# Reading binder changes against a DUF1850 protein

The target is an archaeal protein containing a DUF1850 domain. Its binding site spans several strands and their neighboring loops, with a mixture of hydrophobic, polar and charged side chains.

Target sequence: MAVSLRVYERSLPSGAKKWQQKIIGVIRLDHTVKKFIFGRNEQTKYFIPNINTYTFLDPDEGEFIMGEKGMYKFADTGKNGIALRTNLSFWILNLGPRETMLEKNDLTQMKVGDQLIMRDEMARKEIVLEIIQIY

The starting design is a 74-residue minibinder with two helices and short strands near its N-terminus.

Starting sequence: QGEKKEVTGLNGNKALMPKKKFKKAQKDFLKLYKKVDKIEKENPGDKRKVRKAHNKLDEILQETYEKAKEEEKQ

Predicted starting complex, target first:
């Protein structure tokens, strides 16, 4: 068993009242994968065939790196900023989601329910990676 | 003994702890959460300090889960 990432495109089209989202792929990384480079590259395209159409993503936008006990860490390696959104409500009273910006190249421990958000503000779009399982 | 509550570790695994211990852990966590909120407001440009504060929250979550898991062995 390994980590699973659900990948969403979120957008706010002109005239829409709320953000719309659709799943564009699922990335599954088993314990043999020491590093996975997310971005406009062939490794990511295997899981997300249309990834190259998101031109605001760098070829090496970010990296998932295996840490201790099979737990993945993430580093923002691209030119744009990446936000981390954490939702703690699953065992703590209704705190709501919390966003912070990642420091470039620093390793950040990932946990189930975390979302990594890459925004294209000009196009009013974002790509979201959600951690749905860590084993 | 009594009613038990479920706690979740960083990897999504679950363990049970007594309701009384759960409520104390929840209260302690909320105290720390408010301190992190204050750190963010007082240090808006210091990304490293803010990230370190959030890492402490994750540590407390995992520690709470590990304590519950240890008690299940007893």

Every structure and binding outcome here comes from computation, with no experimental measurement behind it. Each design changes the current lead, the best binder so far, and is compared with it.

## Design 1

Problem: Say whether L30->K/Y65->L, one change in each binder helix, is predicted to hurt or help binding.

Solution: It hurts, according to the prediction. Binder L30 rests against target I92 and L95, while binder Y65 has no consistent contact. The variant yields no reliable bound structure. A charged lysine plausibly suits that hydrophobic patch poorly, but either change could be responsible.

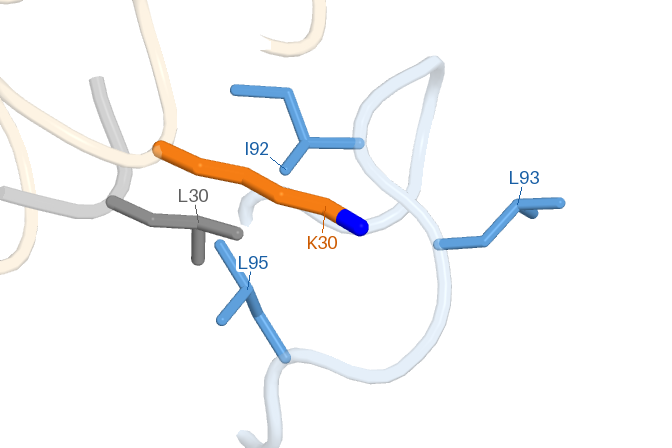
L30->K beside target I92, L93 and L95, with the old side chain in gray, the new one in orange and target residues in blue. The close-ups each come from a single predicted structure, whose polar contacts are dashed; a bond that most other predictions lack is treated as absent in the text.

## Design 2

Problem: Would L30->W, in the first helix, be expected to help or hurt the interaction?

Solution: Neither, really, so the starting design remains the lead. Binder W30 keeps leucine's contact with target L95 but gives up I92. The position appears to tolerate a larger hydrophobic group without profiting from it.

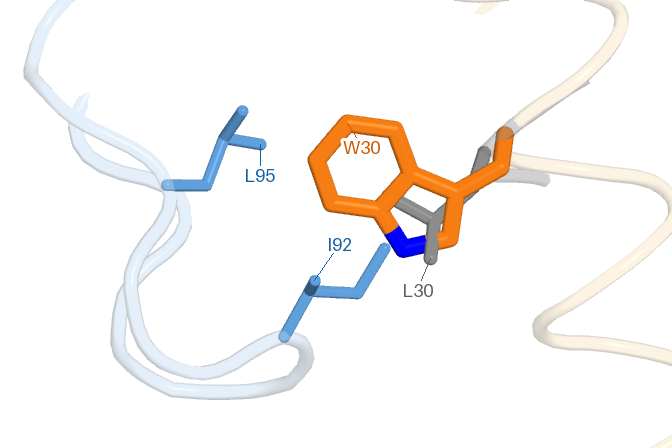
L30->W with target I92 and L95.

## Design 3

Problem: Is it true that Q26->M/D37->E, both in the first helix, would leave predicted binding unaffected?

Solution: Yes, essentially, and neither change is kept. Binder position 26 moves from target L93 to W91 and I92, natural partners for methionine. Binder D37 has a salt bridge with target R98, which the longer E37 only grazes. Elsewhere, binder R48 pairs with target D106 and binder L61 meets F90, while binder L30 leaves L95. Gains and losses may cancel.

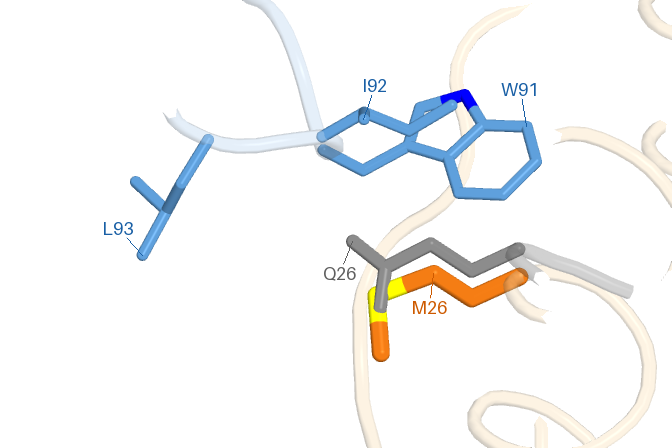
Q26->M with target W91, I92 and L93.

## Design 4

Problem: Where does L10->F, in the loop between the binder's strands, stand relative to the current lead in predicted binding?

Solution: Ahead, and it becomes the current lead. Both residues make a backbone hydrogen bond with target V112 and lie against K111. Binder F10 trades target M71 for Q109, although later models show it touching both. A broad, nonpolar ring may cover these long side chains better than leucine does. The gain comes despite binder F22 losing target W91.

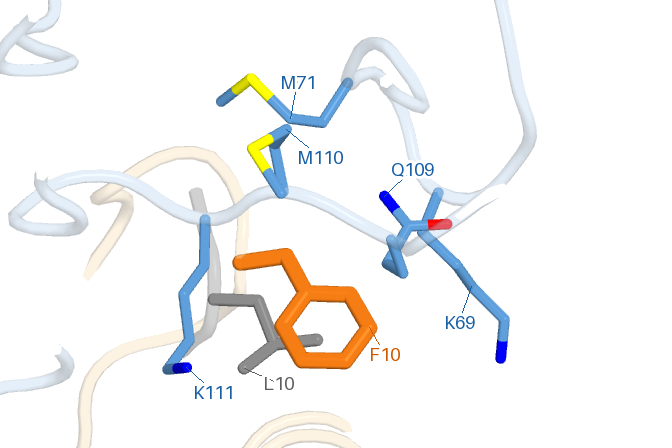
L10->F among target K69, M71, Q109, M110 and K111.

## Design 5

Problem: Say whether N11->D/H54->Q, in the loop and second helix, hurts or helps modelled binding.

Solution: It hurts in the model, so both changes are dropped. Binder N11 only brushes the target, whereas D11 settles against M71. Binder H54 lies against target R98 and T100, and Q54 replaces that packing with a hydrogen bond to R98. Binder T8 and V36 also gain contacts. Losing the histidine ring may outweigh these additions, though this design cannot separate the changes.

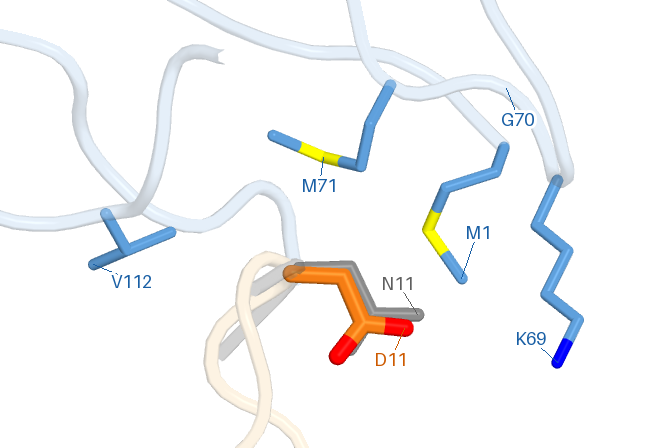
N11->D near target M1, K69, G70, M71 and V112.

## Design 6

Problem: Would K47->R/I60->L, both in the second helix, be predicted to help or hurt the interaction?

Solution: Help, and both changes enter the current lead. Binder position 47 touches target M101 as either lysine or arginine, and position 60 has no consistent contact either way. The new contacts arise in the first helix, where binder Q26 hydrogen-bonds to the backbone of target I92 and binder F29 meets L93. Leucine favors helices more than isoleucine does, which might improve the seating, but the contacts do not establish which change matters.

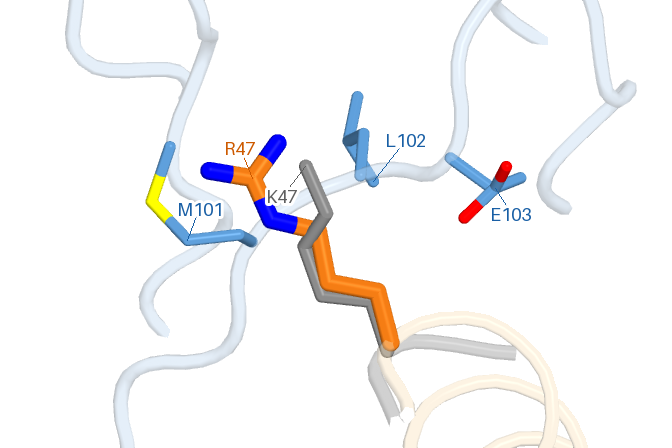
K47->R beside target M101, L102 and E103.

## Design 7

Problem: Is it true that D58->Y, in the second helix, would leave computed binding unaffected?

Solution: Yes, essentially, so D58 stays. Binder D58 forms a salt bridge with target K111. Tyrosine gives this up but hydrogen-bonds to target T86 and D114 and lies against T86, Q109 and K111. Binder R48 gains a backbone hydrogen bond to target E103, while the Q26 and F29 contacts just acquired disappear. This mixed surface seems to accept either a complementary charge or a polar aromatic group.

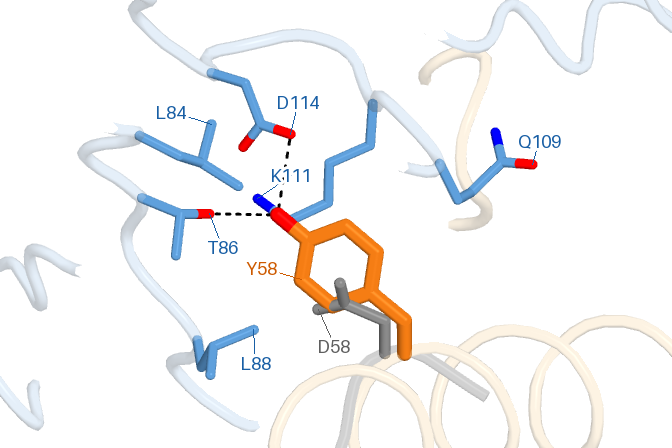
D58->Y with target L84, T86, L88, Q109, K111 and D114.

## Design 8

Problem: Where does F10->H/R47->Y, in the loop and second helix, stand against the current lead in predicted binding?

Solution: Behind, and the lead is unchanged. Binder H10 keeps target K111 and the backbone bond to V112, but loses phenylalanine's contacts with M71 and Q109. Binder Y47 extends beyond target M101 to L102 and E103, and binder F29 gains S89. The smaller, more polar ring at position 10 is a plausible cause, although removing the charge at 47 could also contribute.

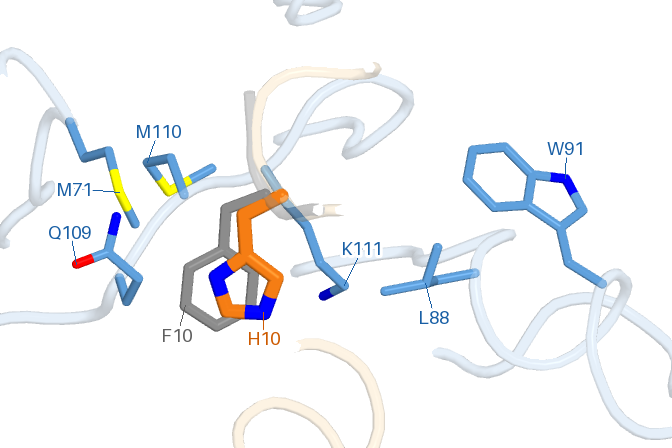
F10->H near target M71, L88, W91, Q109, M110 and K111.

## Design 9

Problem: Say whether the loop change F10->M is expected to hurt or help binding.

Solution: It hurts greatly in the prediction, and F10 stays. Binder F10 covers target M71, Q109 and K111 and bonds to V112 through its backbone. With methionine, the binder has no dependable placement. Taken with leucine and histidine, this suggests that the site prefers a large, rigid, nonpolar ring, and that hydrophobicity alone is insufficient.

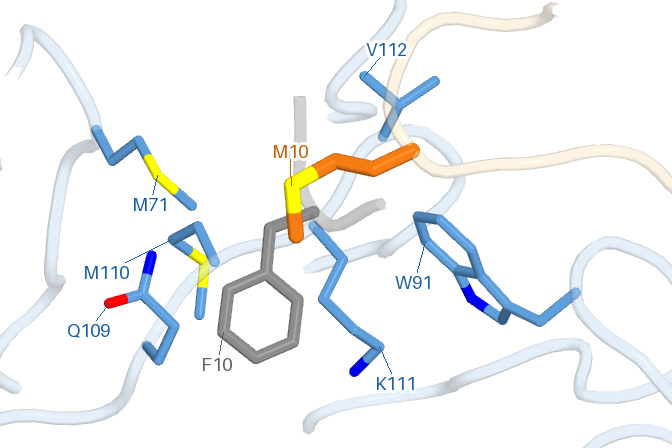
F10->M laid onto the earlier design's pose, near target M71, W91, Q109, M110, K111 and V112.

## Design 10

Problem: Would T8->L/R51->P, in the first strand and second helix, help or hurt the modelled interaction?

Solution: Hurt, by a wide margin in the model, and neither is kept. In the lead, binder T8 touches target W91 and binder R51 hydrogen-bonds to T100. No credible complex emerges for the variant. Proline removes arginine's hydrogen-bonding group and can distort a helix, but T8->L may share the blame.

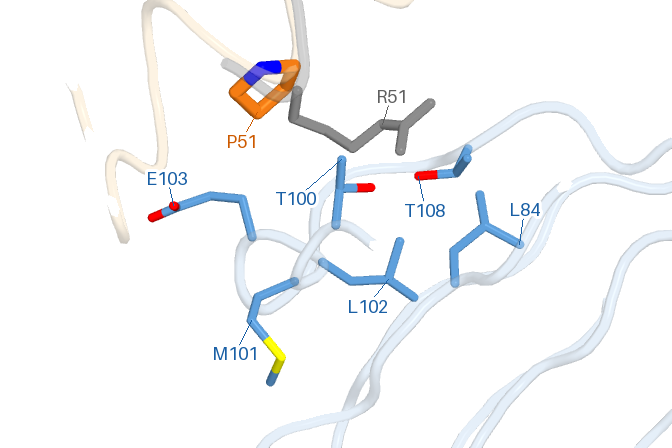
R51->P laid onto the earlier design's pose, near target L84, T100, M101, L102, E103 and T108.

## Design 11

Problem: Is it true that Y33->L/L61->Q, one change in each helix, would leave predicted binding unaffected?

Solution: No, predicted binding rises sharply, and this becomes the current lead. Binder Y33 touches target L95 and R98 and hydrogen-bonds to R98, whereas L33 keeps only the R98 packing. Binder L61 touches target W91 and I92, while Q61 lies against F90, W91 and K111. Glutamine may suit this border between aromatic and charged residues.

Other contacts rearrange too. Binder V7 and F22 gain target F90, and binder G12 makes a backbone hydrogen bond to Q133. Binder Q26 loses its bond to target I92, and binder F29 leaves I92 and L93. A better overall fit is plausible, but neither change can be credited alone.

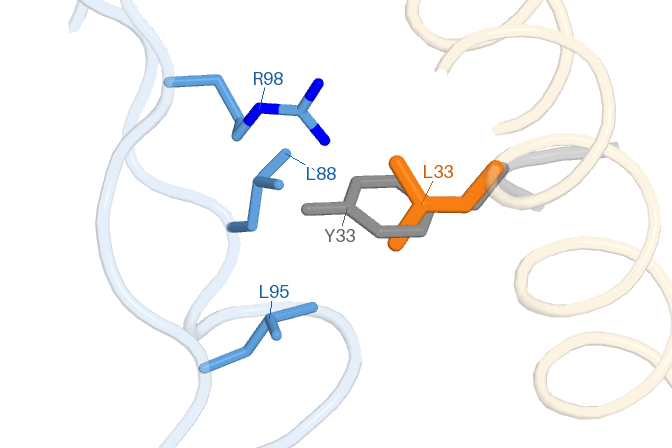
Y33->L with target L88, L95 and R98.

## Design 12

Problem: Where does the loop change N11->D, on its own, stand relative to the current lead in computed binding?

Solution: Level with it, so N11 stays. Binder N11 skims the target, while D11 touches G70 and makes a backbone hydrogen bond to Q133. Binder F10 and Q62 gain target K69, and binder R51 loses T108. Position 11 appears to accept either small polar residue.

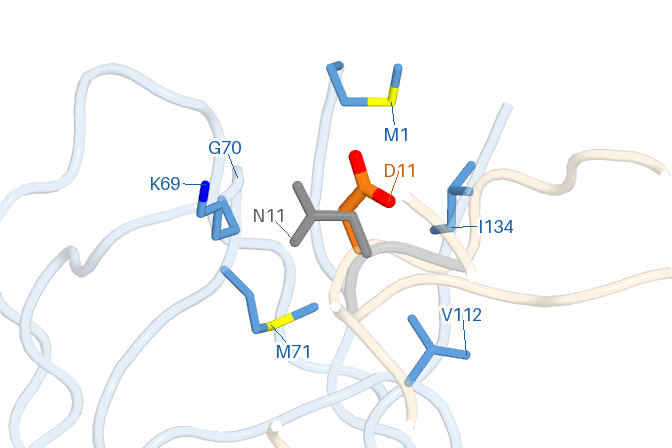
N11->D among target M1, K69, G70, M71, V112 and I134.

## Design 13

Problem: Say whether R47->I/R48->Q, early in the second helix, is predicted to hurt or help binding.

Solution: It hurts substantially in the prediction, and both arginines stay. Binder I47 preserves contact with target M101 and E103. Binder Q48 still touches target E103 but lacks arginine's salt bridges to E103 and D106. The binder shifts, losing its V7 and F22 contacts with target F90 and its G12 bond to Q133. Removing positive charge beside this acidic loop probably loosens an anchor, though the two changes are not separated here.

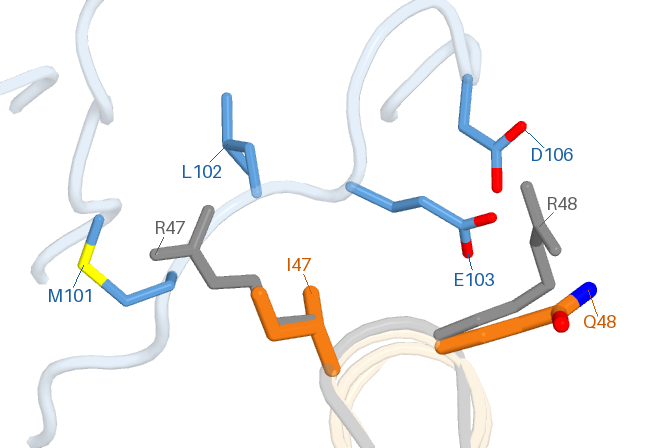
R47->I/R48->Q with target M101, L102, E103 and D106.

## Design 14

Problem: Would R48->F, in the second helix, be expected to help or hurt the interaction?

Solution: Hurt, with a large predicted drop, so R48 stays. Binder F48 touches target E103 and makes a backbone hydrogen bond to it, but cannot form salt bridges with E103 and D106. Binder A25 and T64 gain target W91, while binder F22 loses F90 and W91 and binder G12 loses Q133. This single change suggests that bulk cannot replace positive charge at position 48.

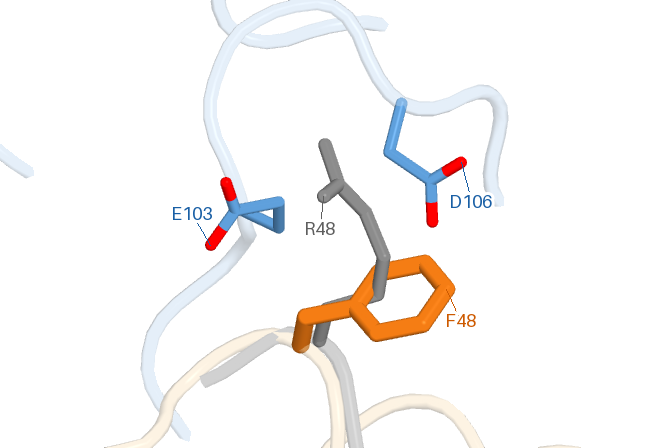
R48->F beside target E103 and D106.

## Design 15

Problem: Is it true that N11->D/H54->Q, now made on the current lead, would leave modelled binding unaffected?

Solution: No, modelled binding falls steeply, and the pair is dropped. Binder position 11 makes only glancing contact before and after. Binder Q54 keeps target T100 but loses histidine's packing against R98. Binder F29 gains target I92, but the V7 and F22 contacts with F90 and the G12 bond to Q133 vanish. Since N11->D alone is neutral on this lead, H54->Q is the likely cause. The flat ring may fit against target R98 and T100 better than a flexible amide.

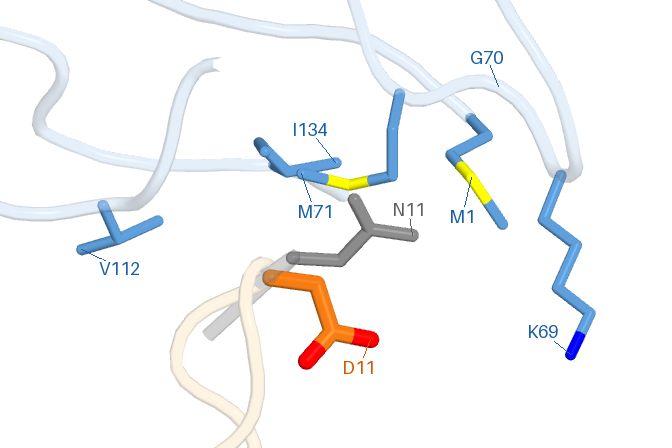
N11->D alongside target M1, K69, G70, M71, V112 and I134.

## Design 16

Problem: Where does A25->S/L57->M, one change in each helix, stand against the current lead in predicted binding?

Solution: Level, and neither change is adopted. Binder A25 grazes target W91, and S25 sits more firmly against it. Binder L57 has no consistent contact, while M57 just reaches W91. Binder R51 loses target T108. These conservative changes seem to add too little around the tryptophan to matter.

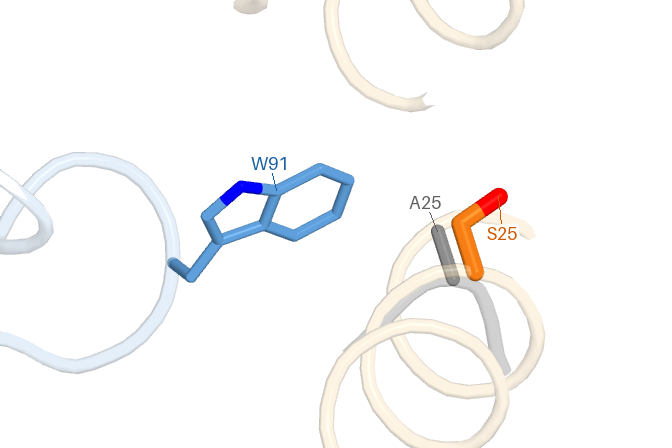
A25->S beside target W91.

## Design 17

Problem: Say whether R51->G, in the second helix, hurts or helps computed binding.

Solution: It hurts severely in the computation, so R51 stays. Binder R51 hydrogen-bonds to target T100 and lies against T108. With glycine, no trustworthy bound arrangement appears. Glycine removes the side chain and also destabilizes helices, so either effect could explain the result.

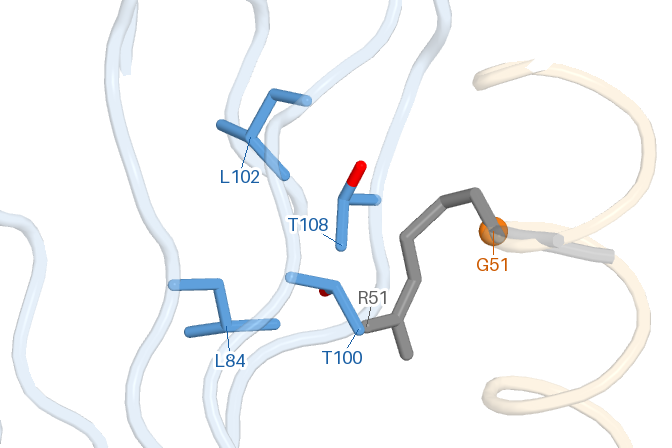
R51->G near target L84, T100, L102 and T108.

## Design 18

Problem: Would R48->N/R51->M, both in the second helix, be predicted to help or hurt the interaction?

Solution: Hurt, and heavily in the prediction, leaving the lead unchanged. The variant has no reliable docking position. Binder N48 lacks the charge to pair with target E103 and D106. Binder M51 is long and helix-friendly but cannot reproduce arginine's hydrogen bonding to target T100. Both losses fit the earlier results, although their separate costs are unknown.

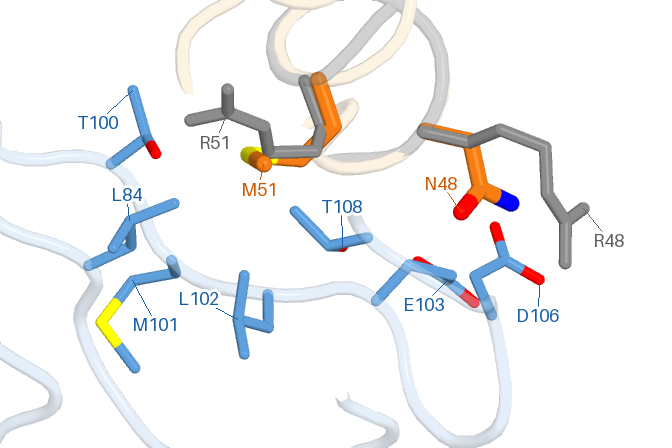
R48->N/R51->M laid onto the earlier design's pose, near target L84, T100, M101, L102, E103, D106 and T108.

## The overall best design

Design 11 is the best, carrying L10->F/Y33->L/K47->R/I60->L/L61->Q. Its interface is modelled with confidence, and its predicted binding is far better than that of the starting design.

Final sequence: QGEKKEVTGFNGNKALMPKKKFKKAQKDFLKLLKKVDKIEKENPGDRRKVRKAHNKLDELQQETYEKAKEEEKQ

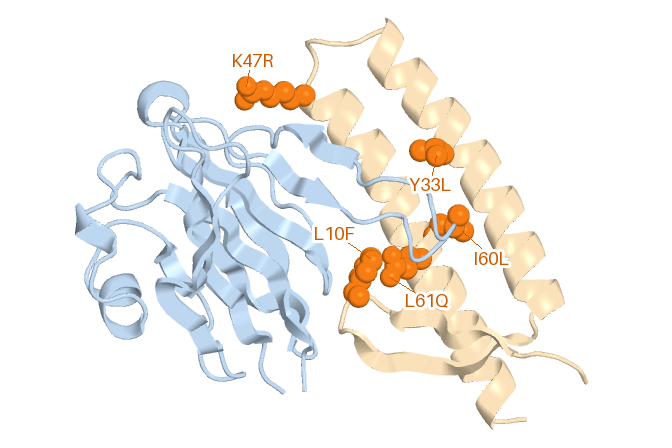
The whole final complex, with the target in pale blue, the binder in pale orange and side chains that differ from the start as orange spheres.

## What this target wants from a binder

The predictions favor phenylalanine at binder position 10, covering target M71, Q109 and K111, with backbone hydrogen bonds from binder F10 to target V112 and from binder G12 to target Q133. In the second helix, they favor R48 against acidic target E103 and D106, R51 against T100 and T108, and H54 against R98 and T100. Binder R47 lies alongside, on target M101 and E103.

The target's hydrophobic loop, including L88, F90, W91, I92 and L95, is met by binder V7, F22, F29, L30 and L60, with binder Q26 bonding to the W91 backbone. Binder L33 and Q61 are favored as a pair, touching target R98 and the F90, W91 and K111 surface respectively. Binder D37 and D58 complement target R98 and K111.

The models tolerate aspartate at binder position 11, tryptophan at 30 and tyrosine at 58 without a clear gain. They argue against replacing F10 or H54, removing the charge at 48, or putting glycine at 51. With less certainty, because the evidence comes from paired changes, they also disfavor lysine at 30 and proline or methionine at 51.